A minibinder against 2-amino-4-hydroxy-6-hydroxymethyldihydropteridine pyrophosphokinase

A glutamate sits among the leucines of one helix in bacterial 2-amino-4-hydroxy-6-hydroxymethyldihydropteridine pyrophosphokinase, near a strand carrying two aspartates. This part acidic, part hydrophobic surface was the target for an 82-residue helical minibinder. Every structure and binding outcome here was computationally predicted, not measured.

The target sequence: MGLGTNGGGPESALQNPQPSTVSENASSVSAWIGLGGNLNDPADTFLQALDALRAISGVTLEAVSSLYRTAPLGLVDQPDFLNAITRIRTQLSPVELLQCLLQIEADLGRVRTAQRFSPRLIDLDLLLYGDICVETPELTVPHPRMHQRRFVLEPLAELEGELRFPGGTMLGEWLDSCPAQSVEKIGRLVGSPEKPSRNHTPTP

The starting binder: DFAIRFMRRLLRRVSGDSKASETLRRYLRILKSYKSPLSRIVFLLSVYRRHPELVKDERAELFREAEREGISREEAERFLER

In the starting model, binder helix 3 lay against the target helix bearing that glutamate, E105, and the binder's R49 and R50 reached the acidic patch formed by the target's E105, D123 and D125. Helix 2 met target Q99, P137 and E138, while helix 5 and the terminal R82 covered the region around target P79, F81 and D123.

The first mutant, T23→V/Y34→I, ranked far better than the start. In helix 2, valine kept threonine's contact with target E138 and added P137, whose ring suits a nonpolar neighbor. In the following loop, Y34 had rested on target A106, whereas isoleucine only grazed Q103 and A106. Binder S39 gained a hydrogen bond to the A106 backbone, perhaps because the bulky ring was gone, and binder E69 paired with target R112. Either substitution could have been responsible, and both went forward in the current lead.

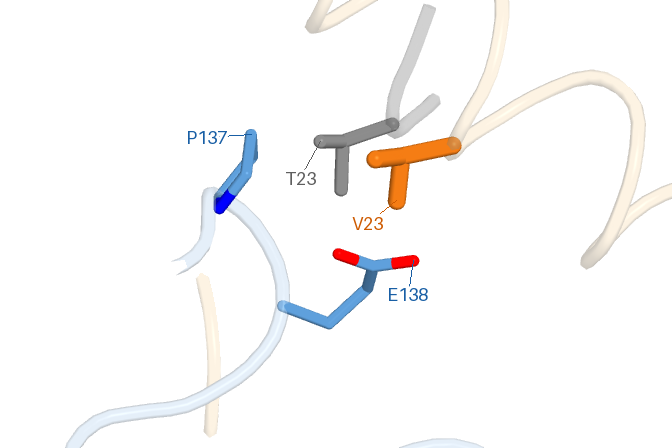
T23→V beside target P137 and E138, with the old side chain gray, the new one orange and target residues blue. These views use one predicted model apiece and draw its polar contacts as dashes; some don't hold up in repeat predictions, and the text doesn't count them.

With I34→V/F43→Y/E81→K, predicted affinity decreased sharply. Position 34 remained marginal, and K81 lost the glutamate's faint contact with target R149. In helix 3, Y43 kept phenylalanine's contact with target L102 and added A106. A hydroxyl may be costly on that nonpolar patch, and a lysine unwelcome near an arginine. Binder E69 also let go of target R112.

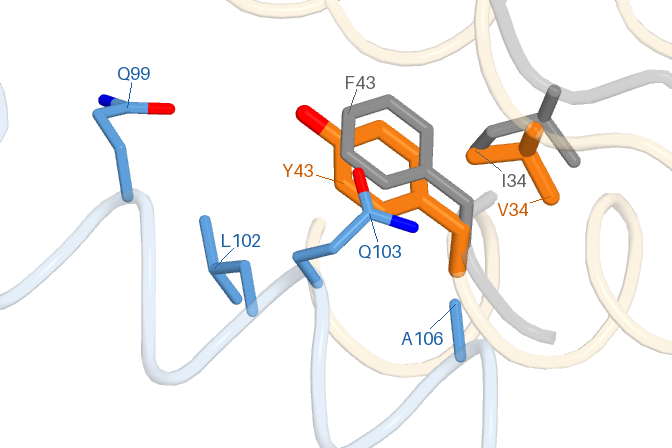
F43→Y and I34→V with target Q99, L102, Q103 and A106.

R78→L/R82→S was strongly disfavored by the calculation. In helix 5, R78 had hydrogen-bonded to target Q78 and the P79 backbone, while leucine simply lay against N38 and P79. At the terminus, serine replaced the salt bridge to target D123 with a hydrogen bond and lost the backbone bond to R149. A short, neutral side chain is plausibly a poorer partner for that aspartate.

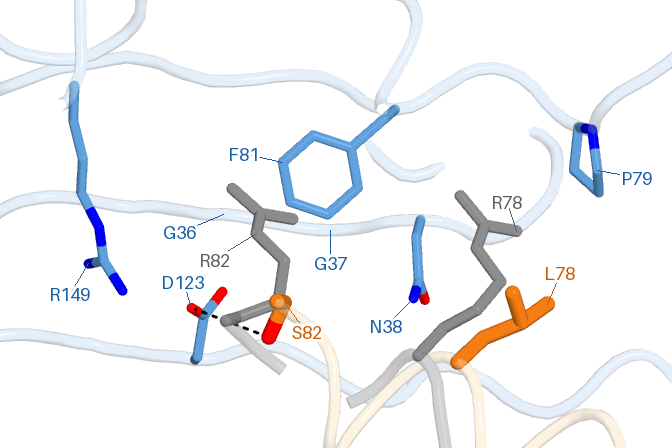
R82→S and R78→L with target N38, P79, F81, D123 and R149.

L38→D/S39→G/V42→I, all in helix 3, was predicted to bind better. L38 had lain against target G109, R110, R112 and P119. Aspartate stayed on R110 and formed a salt bridge with R112, a sensible match for this basic edge. Glycine gave up the serine's hydrogen bond to target A106, and the larger I42 added P119 to valine's contacts with A106, G109 and L121. All three substitutions entered the current lead.

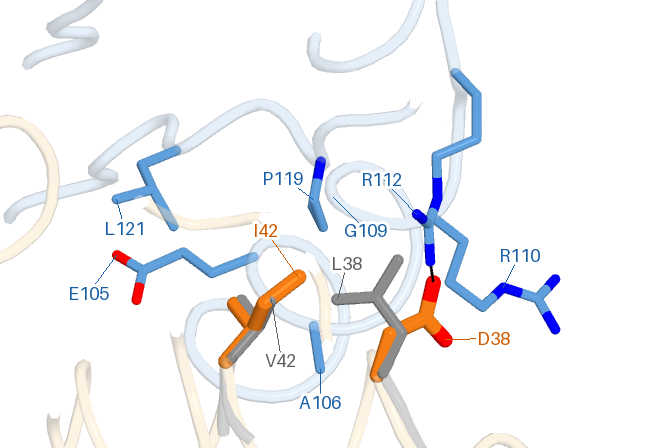
V42→I and L38→D with target A106, G109, R110, R112, P119 and L121.

For I30→M/H51→S, predicted affinity increased. Methionine in helix 2 leaned on target Q99 as isoleucine had. The clearer change was in the loop after helix 3, where histidine's packing on target E138 gave way to a serine hydrogen bond with the P137 backbone. That bond may have helped, although binder R50 lost its salt bridge to target D125. This mutant became the current lead.

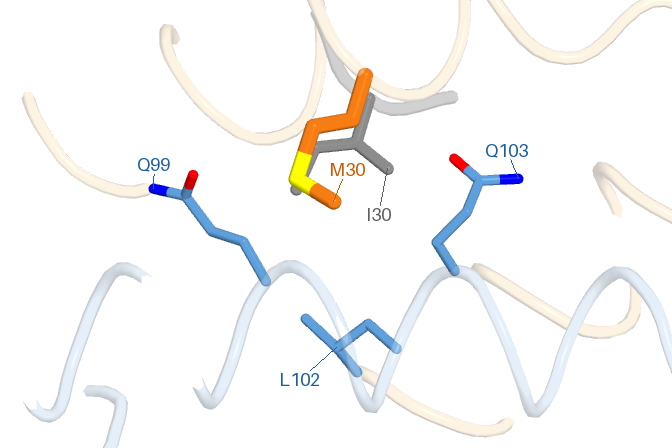
I30→M with target Q99, L102 and Q103.

Y27→A/L45→R ranked far worse, and no reliable bound arrangement emerged. In the current lead, Y27 of helix 2 covered target L102, and L45 of helix 3 just brushed target L121. Removing the ring or placing a charge beside a leucine could each have spoiled the hydrophobic packing.

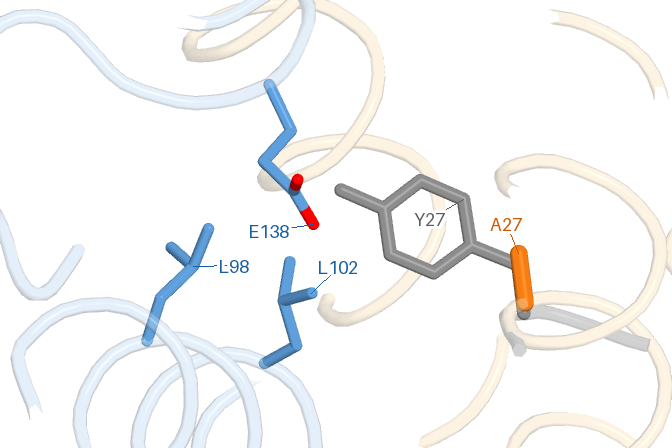
Y27→A laid onto the earlier design's pose, with target L98, L102 and E138.

I34→L/E75→D left predicted affinity about the same and was not kept. Leucine settled more firmly on target A106. In helix 5, E75 had touched target P119 and L121 and hydrogen-bonded to the backbone of R120 and L121, whereas the shorter aspartate met target L39 instead. Either those bonds were dispensable or the new packing offset their loss.

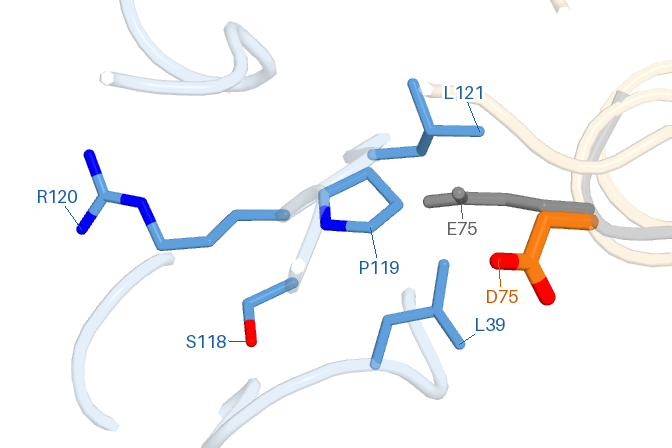
E75→D with target L39, P119, R120 and L121.

Y27→D/R49→K/R50→E was predicted to bind much worse, and the binder could not be placed with confidence. R49 had formed salt bridges with target E105 and D125. R50 had paired with E105, hydrogen-bonded to the target's L124 backbone and lain along L98 and L102. A glutamate there would probably be repelled by E105, and an aspartate is a poor replacement for Y27 against L102. The milder change to lysine could not be judged in this company.

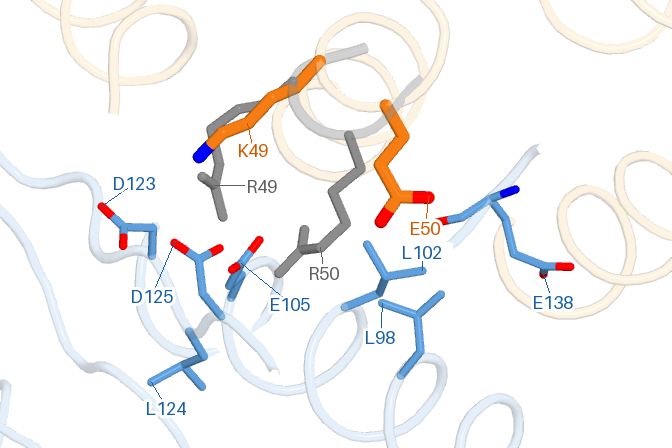
R50→E and R49→K laid onto the earlier design's pose, with target L102, E105, D123, L124 and D125.

With I34→F/S36→E/R78→N, the design ranked far below the current lead. Phenylalanine made fuller contact with target Q103 and A106, but in the same loop E36 lost serine's contact with target R110, despite its complementary charge. N78 only skimmed target Q78, without arginine's hydrogen bonds or its packing on F81. The cost could not be assigned to any one substitution.

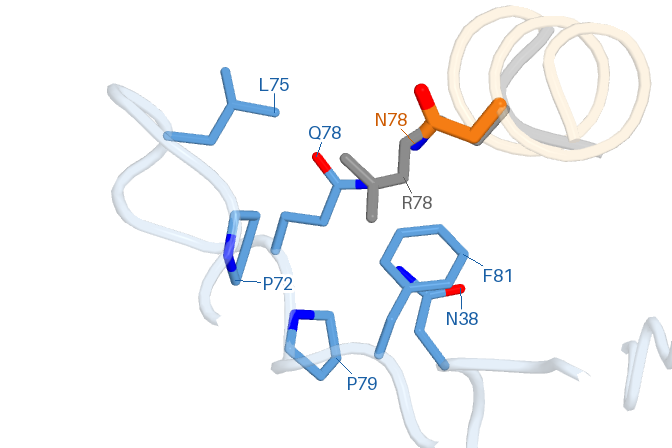
R78→N with target Q78, P79 and F81.

R49→Y/S51→L was heavily disfavored by the calculation, which gave no trustworthy complex. Tyrosine cannot reproduce arginine's salt bridges to target E105 and D125, and leucine lacks a hydroxyl to offer the target's P137 backbone. Losing these polar interactions is a likely explanation.

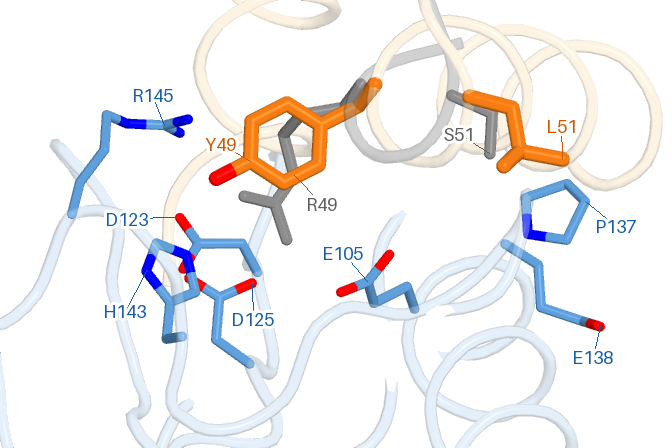
R49→Y and S51→L laid onto the earlier design's pose, with target E105, D123, D125 and P137.

After I42→M/S46→I in helix 3, predicted affinity decreased greatly. Methionine held on to target G109 and L121 but lost A106. S46 had hydrogen-bonded to target E105, while isoleucine pressed against E105 and A106, presumably crowding the carboxylate without giving it a polar partner. Nearby, binder R49 traded its salt bridge with target D125 for one with D123.

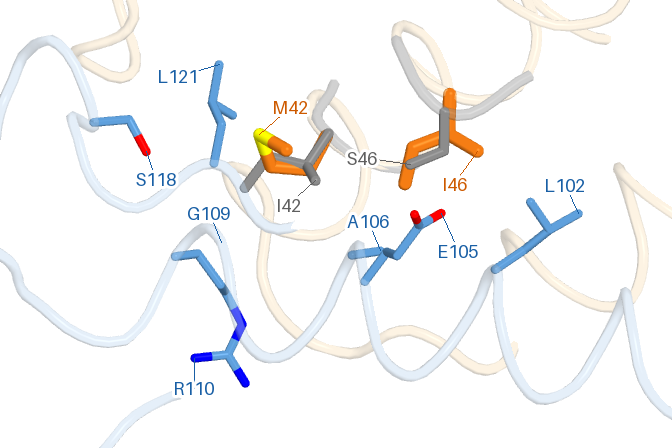
I42→M and S46→I with target E105, A106, G109 and L121.

M30→R/E75→Q ranked much worse, and its position on the target was uncertain. Methionine had rested on target Q99, and glutamate had bonded to the backbone of target R120 and L121. Both substitutions made the binder more positive, and a neutral amide generally accepts hydrogen bonds less strongly than a carboxylate, but without a dependable model the cause stayed open.

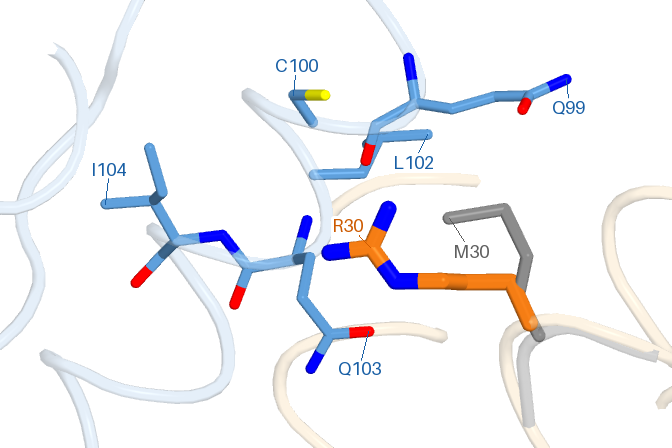
M30→R laid onto the earlier design's pose, with target Q99, L102 and Q103.

The mutant G39→Y/L45→Q was predicted to bind far worse and found no convincing pose. G39 had sat just within reach of target A106 and R110, where there may be room for glycine or the original serine but not an aromatic ring. Glutamine also put a polar group where L45 had lightly touched target L121.

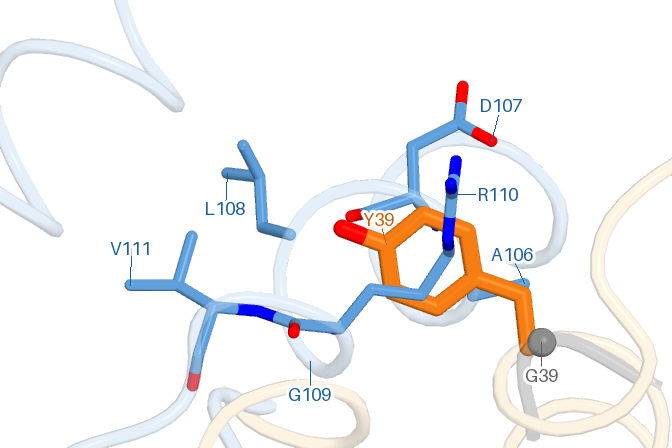
G39→Y laid onto the earlier design's pose, with target A106, G109 and R110.

E75→Q/F79→Y/R82→N was strongly disfavored by the calculation, and the binder shifted on the target. Q75 left the target's R120 and L121 backbone for a glancing contact with L73. F79 had covered target L121 and D123, whereas tyrosine lay on P72 and L73. N82 touched target F81 and F151, losing arginine's salt bridge to D123 and its hydrogen bonds with N38, L121, R145 and R149. Together with the earlier serine mutant, this suggested that R82 helps anchor this end.

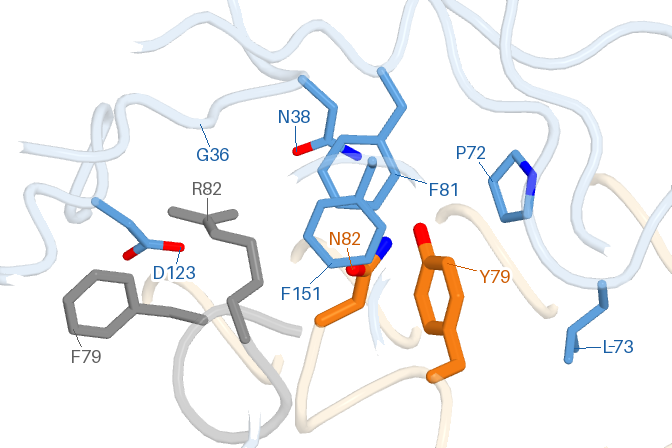
R82→N and F79→Y with target N38, P72, L73, F81, D123 and F151.

Y27→K/R78→K brought a large decrease in predicted affinity, with no well-defined complex. Lysine preserved the charge at 78, though not the guanidinium group of the arginine that had engaged target Q78 and P79. At 27 it replaced the ring on target L102 with a flexible, charged chain. Alanine, aspartate and lysine there had all accompanied loss of the pose, which pointed to the ring, although none was tested alone.

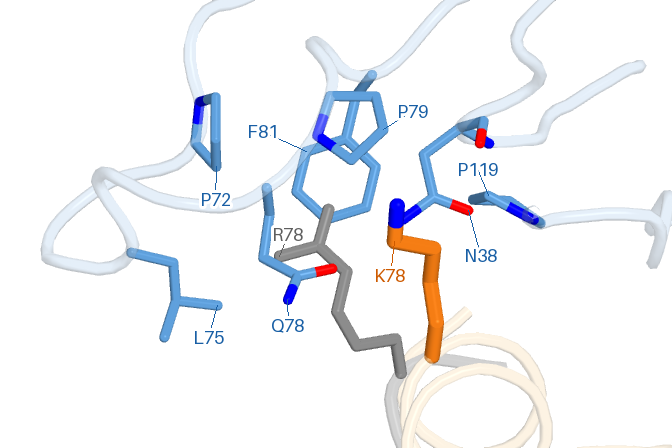
R78→K laid onto the earlier design's pose, with target Q78, P79 and F81.

E69→Q/R78→L ranked about level with the current lead, which stayed in place. In helix 4, E69 had hardly reached target R116 and R120, while Q69 hydrogen-bonded to R120 through its own backbone. L78 gave up arginine's hydrogen bonds and only brushed target Q78. Unless Q69 compensated, R78 mattered less than its contacts implied, and the earlier losses involving it may have come from the accompanying substitutions.

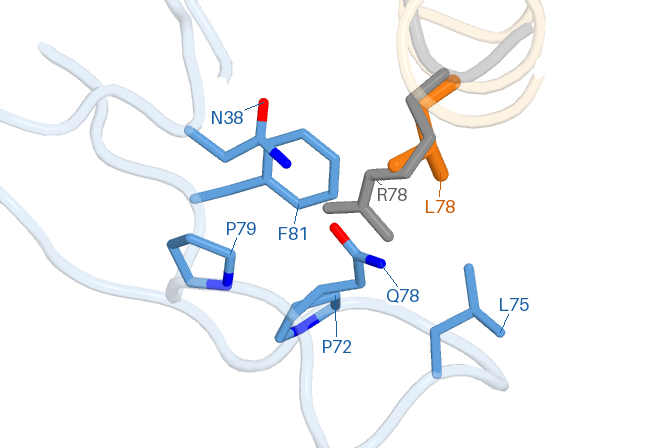
R78→L with target N38, Q78, P79 and F81.

M30→Q/V47→E/E74→Q was predicted to bind much worse, and no credible placement was found. M30 had lain on target Q99, while V47 in helix 3 and E74 in helix 5 had only faint contacts with target L102 and Q78, respectively. A partly buried charge beside L102 is a reasonable suspect, but the contacts did not settle it.

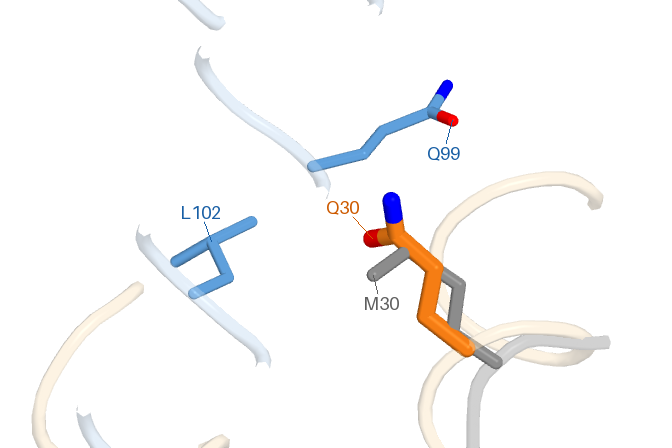
M30→Q laid onto the earlier design's pose, with target Q99 and L102.

The best design overall was thus the fifth mutant, carrying T23→V/I30→M/Y34→I/L38→D/S39→G/V42→I/H51→S. It ranked far better than the start, and its interface was predicted with confidence.

Its sequence: DFAIRFMRRLLRRVSGDSKASEVLRRYLRMLKSIKSPDGRIIFLLSVYRRSPELVKDERAELFREAEREGISREEAERFLER

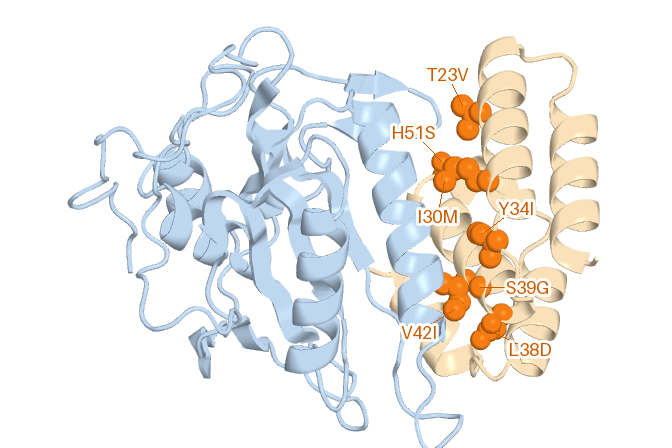
The whole final complex, with the target pale blue, the binder pale orange and side chains that differ from the start as orange spheres.

For this target, the predictions favor a binder that answers the acidic patch of E105, D123 and D125 with arginines at 49, 50 and 82 and a small hydrogen-bond donor at 46. Around that polar center they favor hydrophobic cover: aromatic rings at binder 27 and 43 over target L102, isoleucine at 42 against target A106 and L121, and phenylalanine at 79 on L121. At the rim, the preferred binder had valine at 23, methionine at 30, an aliphatic residue at 34, aspartate at 38 facing the target's arginines, small residues at 39 and 51, and an acid at 75. Position 78 appeared more tolerant.

The calculations argue against removing or reversing the charges facing the acidic patch, crowding target E105 with a nonpolar side chain, adding bulk at binder 39, or putting charged or strongly polar residues at binder 27, 45 and 47. Because every mutant combined substitutions, each of these single-position preferences remains an inference.